# Reviewing a minibinder against a Methanomicrobiales proteasome protein

A phenylalanine on a strand is the lone aromatic residue at this site on the target, a proteasome protein from Methanomicrobiales. Around it lie further strand residues, helices and loops. The binder, 90 residues long, approached with two helices. All structures and binding changes were predicted computationally, and none was confirmed by measurement.

Target sequence: MNIRAITRGTLSTLLEMAKSQHPLEFVALLDGDDGVLSEITLLPGTRLSERSASLFVDMIPLGMSFSGSAHSHPNGVVRPSDADIGFFPRFGDCHLIIGYPYGSNDWQAFSRTGLPRSLEVIE

Starting binder: QNAEIIKQFRRVAKSGEEFERLEEEQARAGGDSSPELAKRLKESREEYEEFSFKFQKLLNQRRLEEAESSSSKKKRKKKKKKKKSKAHAQ

Every mutation was in the binder, and each variant was built on and compared with the running best.

## 1. Phe9→Trp, Arg62→Tyr, Glu66→Ala

Phe9, on helix 1, packed against the target's Met17, Gln21, Phe26 and Leu42. On helix 2, Arg62 hydrogen-bonded to target Thr13, while Glu66 had no steady partner. Following these mutations, the predicted complex was far less stable. No reliable pose emerged. Tryptophan may have crowded the site, but its effect was not isolated.

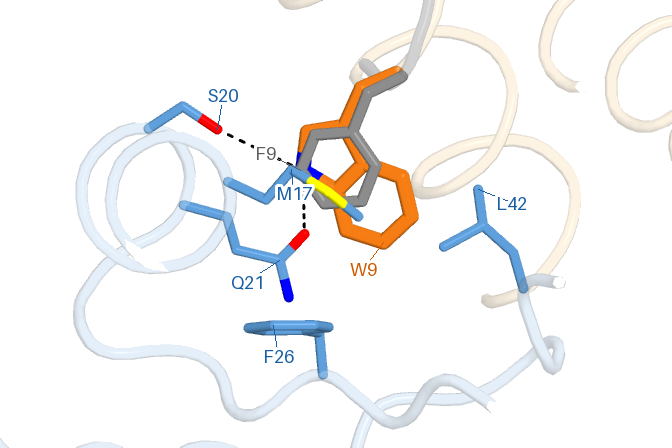
Phe9→Trp near target Met17, Phe26 and Leu42, with the old side chain gray, the new one orange and target residues blue. Only one of the repeated predictions is pictured each time, with dashes for its possible hydrogen bonds; the text follows the consensus of the predictions, so the two can differ.

## 2. Ile6→Val, Phe9→Tyr, Arg63→Gln

Ile6 lay against the target's Glu16 and Met17, beside Phe9's patch, and Arg63 touched target Glu39. Swapping in these residues gave a much weaker predicted binder. Its placement was uncertain. A shortened Ile6 or a hydroxyl in largely nonpolar surroundings could each have contributed.

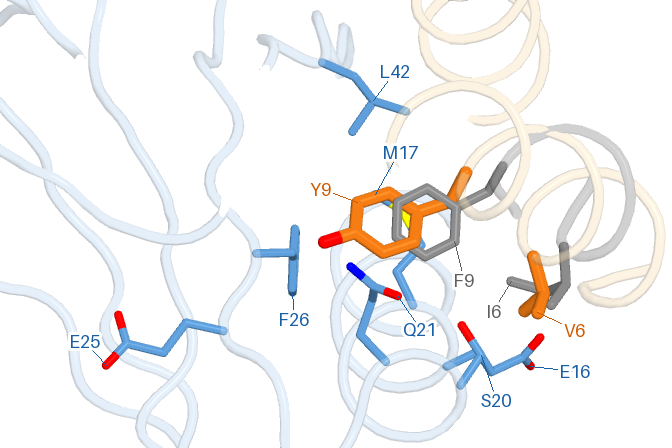
Phe9→Tyr and Ile6→Val, overlaid on the earlier pose, near target Glu16, Met17 and Phe26.

## 3. Phe9→Trp, Arg45→Tyr, Ser70→Asn

Phe9 still occupied its patch. On helix 2, Arg45 grazed the target's Asp58 and Met59, and Ser70 made no lasting contact. The mutations rendered the binder less potent in predicted binding. Again it found no dependable pose, and the recurring Phe9 replacement became the leading suspect.

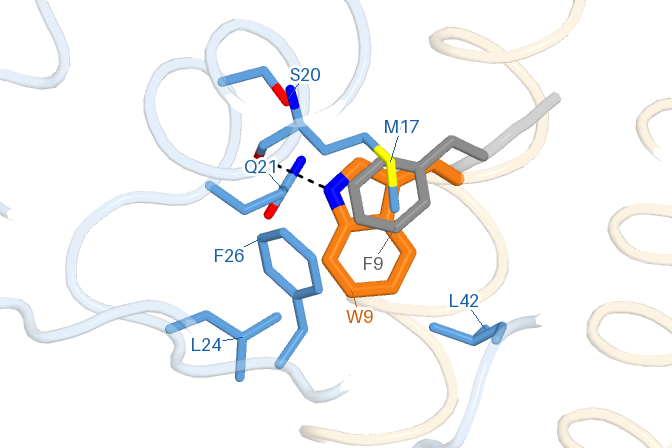
Phe9→Trp among target Met17, Gln21, Phe26 and Leu42.

## 4. Glu17→Asn, Phe19→Trp

On helix 1, Glu17 had no steady partner and Phe19 rested on target Met59. Taken together, these mutations tended to improve predicted binding. Trp19 reached the target's Pro44 and Leu55, while Asn17 brushed Gln21, Leu24, Gly45 and Thr46 of the target. The larger ring plausibly covered more nonpolar surface, though credit could not be divided. Both were carried forward.

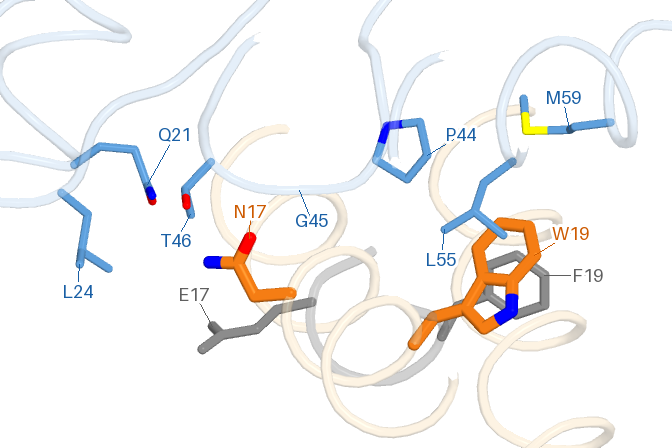
Phe19→Trp and Glu17→Asn near target Pro44, Gly45, Thr46 and Leu55.

## 5. Tyr48→Phe

Tyr48, on helix 2, packed against the target's Pro44 and Met59 and hydrogen-bonded to its Leu42 backbone. The bottom line on Tyr48→Phe was improved predicted binding. The ring lost that bond, kept its packing and added target Leu43, while binder Arg63 bonded to the target's Ser38 backbone. The hydroxyl probably cost more to bury than its bond repaid. Phe48 was kept.

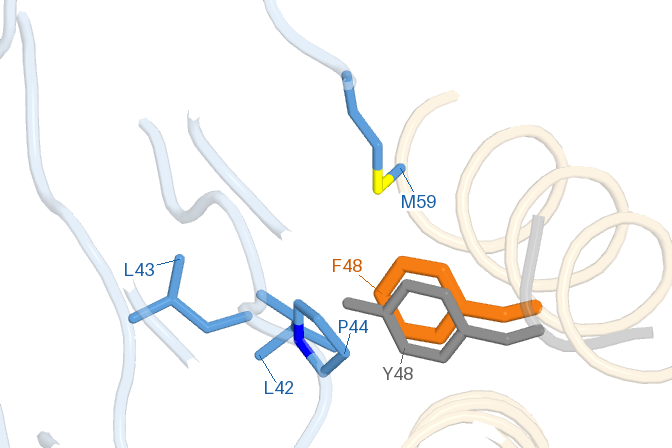
Tyr48→Phe beside target Leu42, Leu43, Pro44 and Met59.

## 6. Ala13→Met

Ala13, on helix 1, only skimmed target Gln21. With Ala13→Met applied, predicted binding was maintained. Methionine reached target Phe26, but binder Arg10 lost contact with target Ser20, perhaps offsetting the gain. The mutation was not kept.

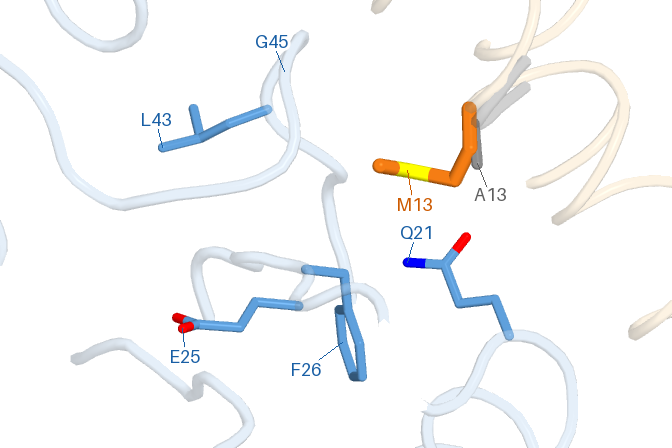
Ala13→Met near target Gln21 and Phe26.

## 7. Asn2→Phe, Ala13→Asn, Phe55→Arg

Asn2 lightly touched the target's Ser12, Thr13 and Glu16, and Ala13 its Gln21. Phe55, on helix 2, sat against target Met17, Ile40 and Leu42. Following these mutations, the modelled complex was far less stable. It had no trustworthy pose. Putting arginine's charge against nonpolar side chains seemed the likeliest cause.

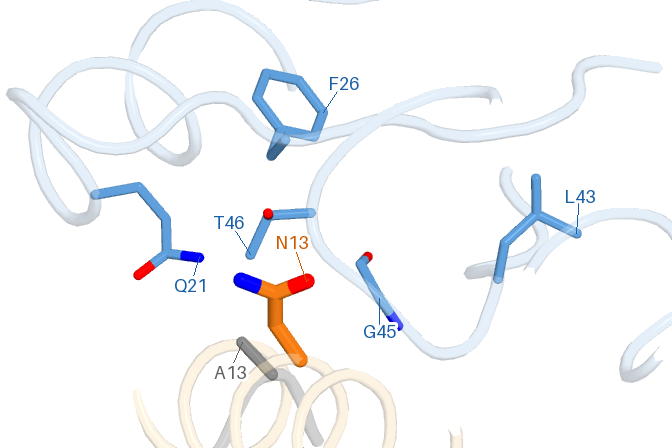
Ala13→Asn, overlaid on the earlier pose, near target Gln21 and Phe26.

## 8. Glu23→Thr, Gln56→Val, Arg62→Ala

Glu23, on helix 1, leaned on target Leu55. On helix 2, Gln56 hydrogen-bonded to the target's Ile40 backbone and Arg62 to its Thr13. With these swaps, the design ended up a far weaker predicted binder. No convincing pose remained, possibly because valine and alanine side chains cannot make those bonds.

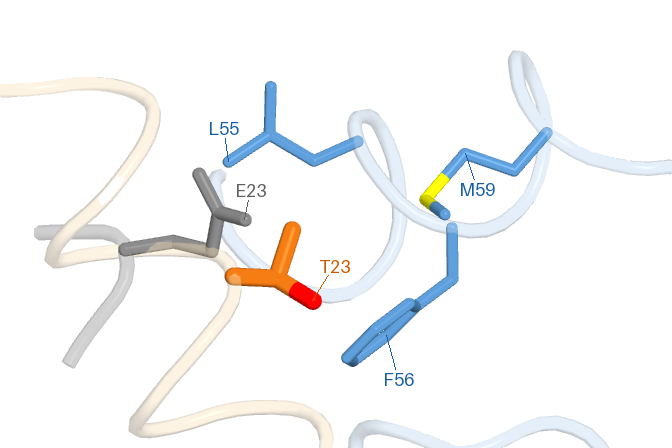
Glu23→Thr near target Leu55, Phe56 and Met59.

## 9. Ser70→Lys

Ser70 lay on helix 2 without a regular partner. Ser70→Lys rendered the binder neither more nor less potent in predicted binding. Lysine bonded to the backbone of target Glu123, while binder Arg63 lost its backbone bond. Such exposed bonds compete with water and probably added little. Ser70 stayed.

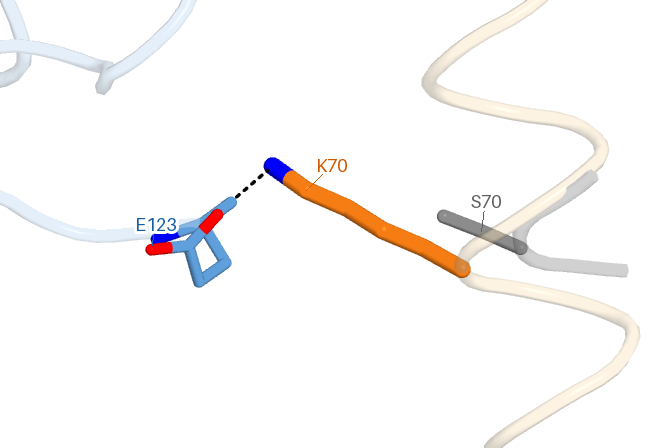
Ser70→Lys beside target Glu123.

## 10. Asn17→Asp, Gln90→Asn

In the running best, Asn17 hydrogen-bonded to the target's Thr46 backbone, and the terminal Gln90 had no steady contact. This pair tended to leave predicted binding alone. Asp17 merely brushed target Gly45 and Thr46, binder Glu20 left Gly45, and Asn90 stayed free. The lost bond was apparently dispensable. Neither mutation was retained.

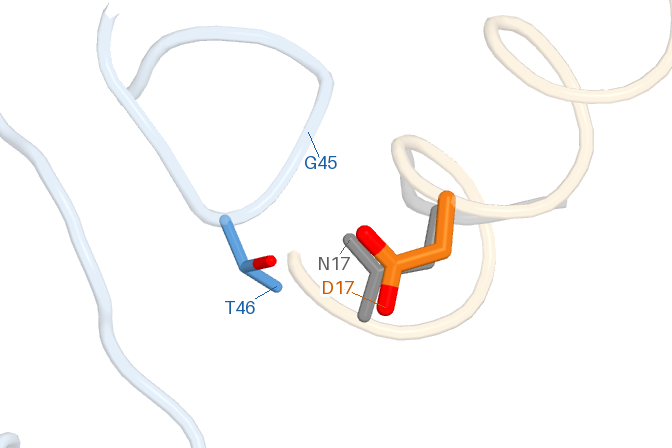
Asn17→Asp beside target Gly45 and Thr46.

## 11. Ile6→Trp, Arg62→Leu

Ile6 packed against the target's Glu16 and Met17, and Arg62 bonded to its Thr13. The bottom line was much poorer predicted binding. The binder could not be placed reliably. Excess bulk at position 6, the missing hydrogen bond, or both could explain it.

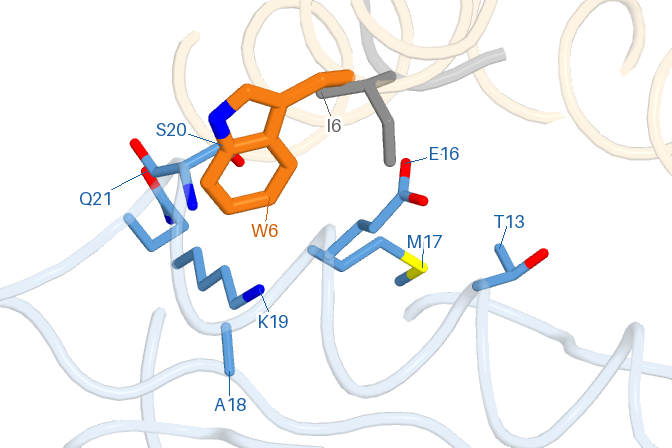
Ile6→Trp, overlaid on the earlier pose, near target Thr13, Glu16 and Met17.

## 12. Gln90→Asn

Gln90, in the terminal loop, had no lasting target contact. With this mutation applied, binding was presumably maintained, according to the prediction. Asn90 was equally unengaged, which likely explained the result, and it was not adopted.

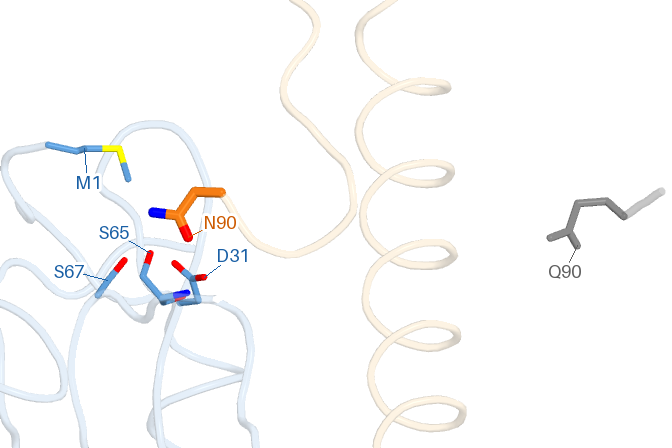
Gln90→Asn, with the old binder overlaid on the new pose, and target Met1, Asp31, Ser65 and Ser67.

## 13. Glu20→Ile, Phe48→Tyr

Glu20, on helix 1, touched the target's Gly45, Arg51 and Leu55, and Phe48 its Leu43, Pro44 and Met59. Following these mutations, the computed complex was less stable. Ile20 met target Pro44 and Ser52 instead. Tyr48 regained its backbone bond but lost target Leu43, and binder Arg63's bond disappeared. Undoing variant 5 probably explained at least part of the decline.

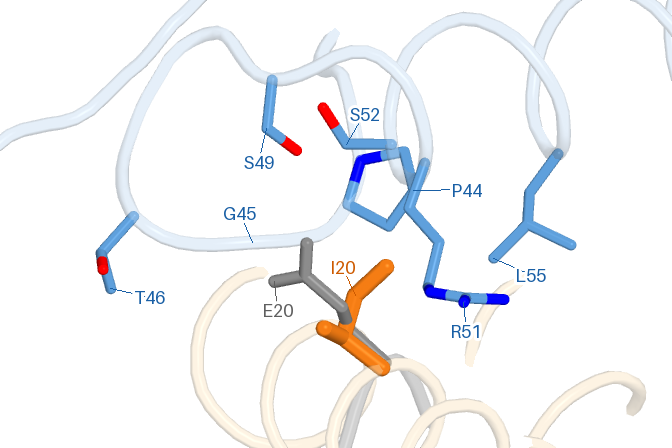
Glu20→Ile near target Pro44, Gly45, Arg51 and Ser52.

## 14. Lys82→Gly

Lys82, far along helix 2, had no steady partner. With glycine swapped in, the design was predicted to bind much like the running best. Gly82 made no contact either, and losing binder Arg63's bond seemed harmless. Lys82 remained.

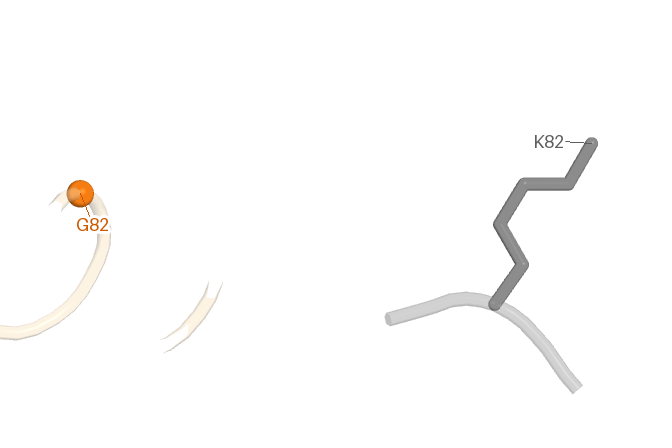
Lys82→Gly, with the old binder overlaid on the new pose and no target residue close enough to draw.

## 15. Glu20→Ile, Glu23→Tyr, Arg63→Asn

Glu20 touched the target's Gly45, Arg51 and Leu55, Glu23 its Leu55, and Arg63 bonded to its Ser38 backbone. These mutations rendered the binder less potent in modelled binding. Ile20 contacted target Pro44, Ser52 and Leu55, Tyr23 covered target Arg51 and Leu55, and Asn63 preserved the bond. The contacts offered no clear explanation, though removing acidic groups near Arg51 may have hurt.

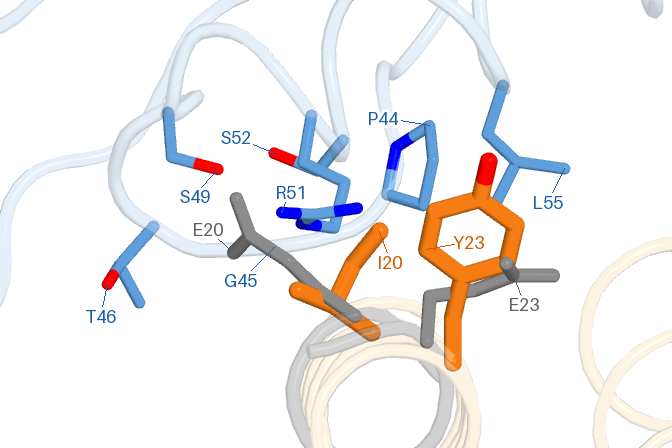
Glu20→Ile and Glu23→Tyr near target Pro44, Arg51, Ser52 and Leu55.

## 16. Asn2→Met

Asn2, at the start of helix 1, grazed the target's Ser12, Thr13 and Glu16. This mutation tended to leave predicted binding unchanged. Met2 packed against those residues, but binder Phe55 lost target Ile40 and binder Arg63 lost its bond. The shifts may have cancelled out, and Asn2 stayed.

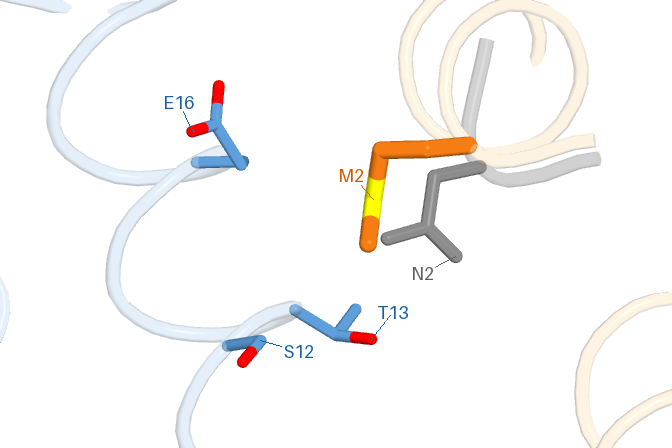
Asn2→Met beside target Ser12, Thr13 and Glu16.

## 17. Phe48→Tyr, Phe55→Pro

Phe48 contacted the target's Leu43, Pro44 and Met59, and Phe55 its Met17, Ile40 and Leu42. The bottom line was far poorer predicted binding. Tyr48 again traded Leu43 for the backbone bond, and Pro55 made no steady contact. Binder Phe9 shifted from target Gln21 and Phe26 toward Thr13 and Ile40, and binder Trp19 lost target Met59. Proline probably compounded the tyrosine penalty by removing a ring and distorting helix 2.

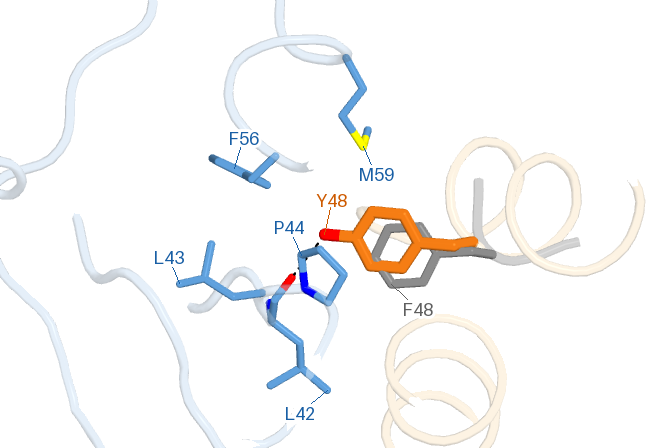
Phe48→Tyr beside target Leu42, Leu43, Pro44 and Met59.

## 18. Ala13→Met, Glu20→Val, Glu24→Asp

On helix 1, Ala13 skimmed target Gln21, Glu20 touched target Gly45, Arg51 and Leu55, and Glu24 lay against that same arginine. With these mutations applied, predicted binding was enhanced. Met13 packed against the target's Gln21 and Phe26, Val20 against its Pro44 and Gly45, and Asp24 formed a salt bridge with its Arg51. Binder Asn17 also settled onto Gly45, while Arg63's bond vanished. Since Met13 alone had been neutral, the gain likely required Val20, Asp24 or the combination. All three were carried forward.

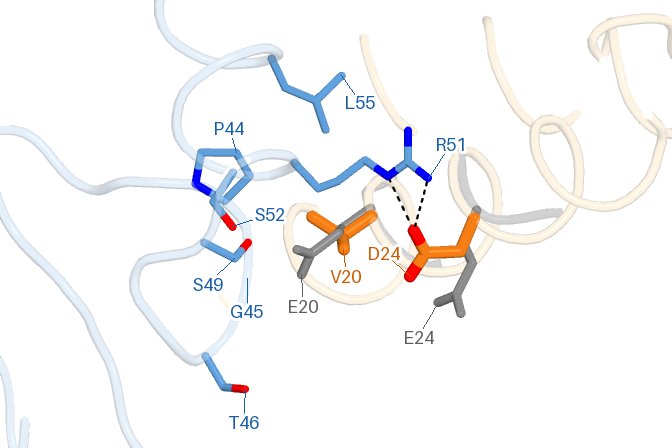
Glu20→Val and Glu24→Asp near target Pro44, Gly45 and Arg51.

## 19. Phe53→Ala, Gln90→Asn

Neither Phe53, on helix 2, nor the terminal Gln90 had a steady target contact. Following these mutations, the predicted complex was about equally stable. Both replacements stayed outside the interface, the probable reason, and neither was kept.

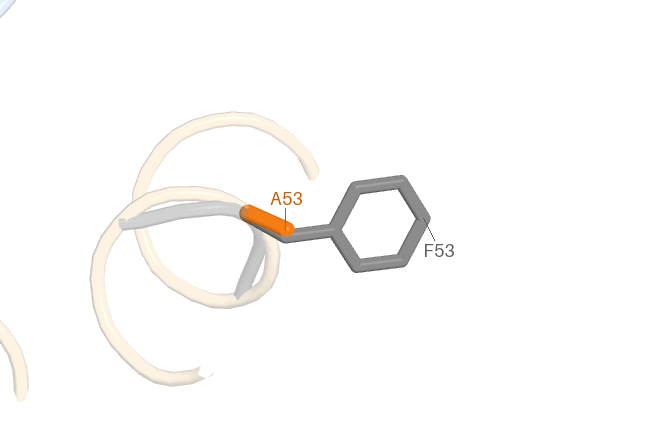
Phe53→Ala, with no target residue close enough to draw.

## What this target wants from a binder

The best design was variant 18, which combined Ala13→Met, Glu17→Asn, Phe19→Trp, Glu20→Val, Glu24→Asp and Tyr48→Phe. It was predicted to bind far better than the starting design, with a confidently modelled interface.

Final binder: QNAEIIKQFRRVMKSGNEWVRLEDEQARAGGDSSPELAKRLKESREEFEEFSFKFQKLLNQRRLEEAESSSSKKKRKKKKKKKKSKAHAQ

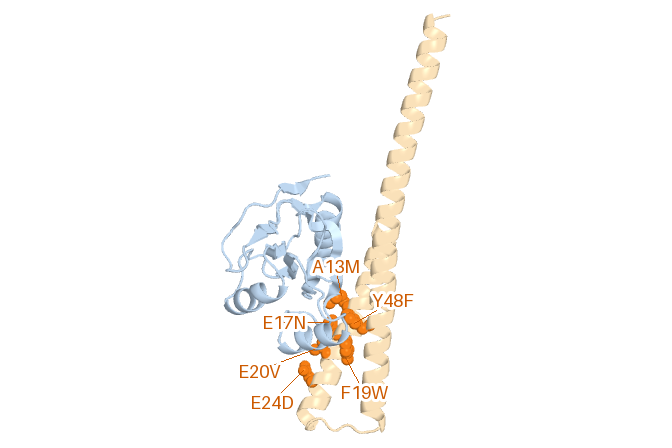
The final complex, with the target pale blue, the binder pale orange and side chains that differ from the start as orange spheres.

The predictions favored nonpolar cover for two target patches. Around the target's Met17, Phe26, Ile40 and Leu42, the binder supplied Ile6, Phe9, Val12, Met13, Phe55 and Leu59. Around the target's Leu43, Pro44, Leu55 and Met59, it supplied Trp19, compact Val20 and Phe48. The preference for phenylalanine over tyrosine at position 48 was the only gain traced to a single mutation.

At the edges, the favored design placed acidic Asp24 against target Arg51 and used Gln56 and Arg62 as hydrogen-bonding partners for the target's Ile40 backbone and Thr13. Binder Arg63's bond appeared expendable, and the mutations tried at positions 53, 82 and 90 mattered little.

The predictions argued against larger or more polar rings at binder position 9, charge or proline at 55, isoleucine at 20, and replacing Ile6, Gln56 or Arg62. Each of these was tested only alongside other mutations, so the individual blame remained an inference.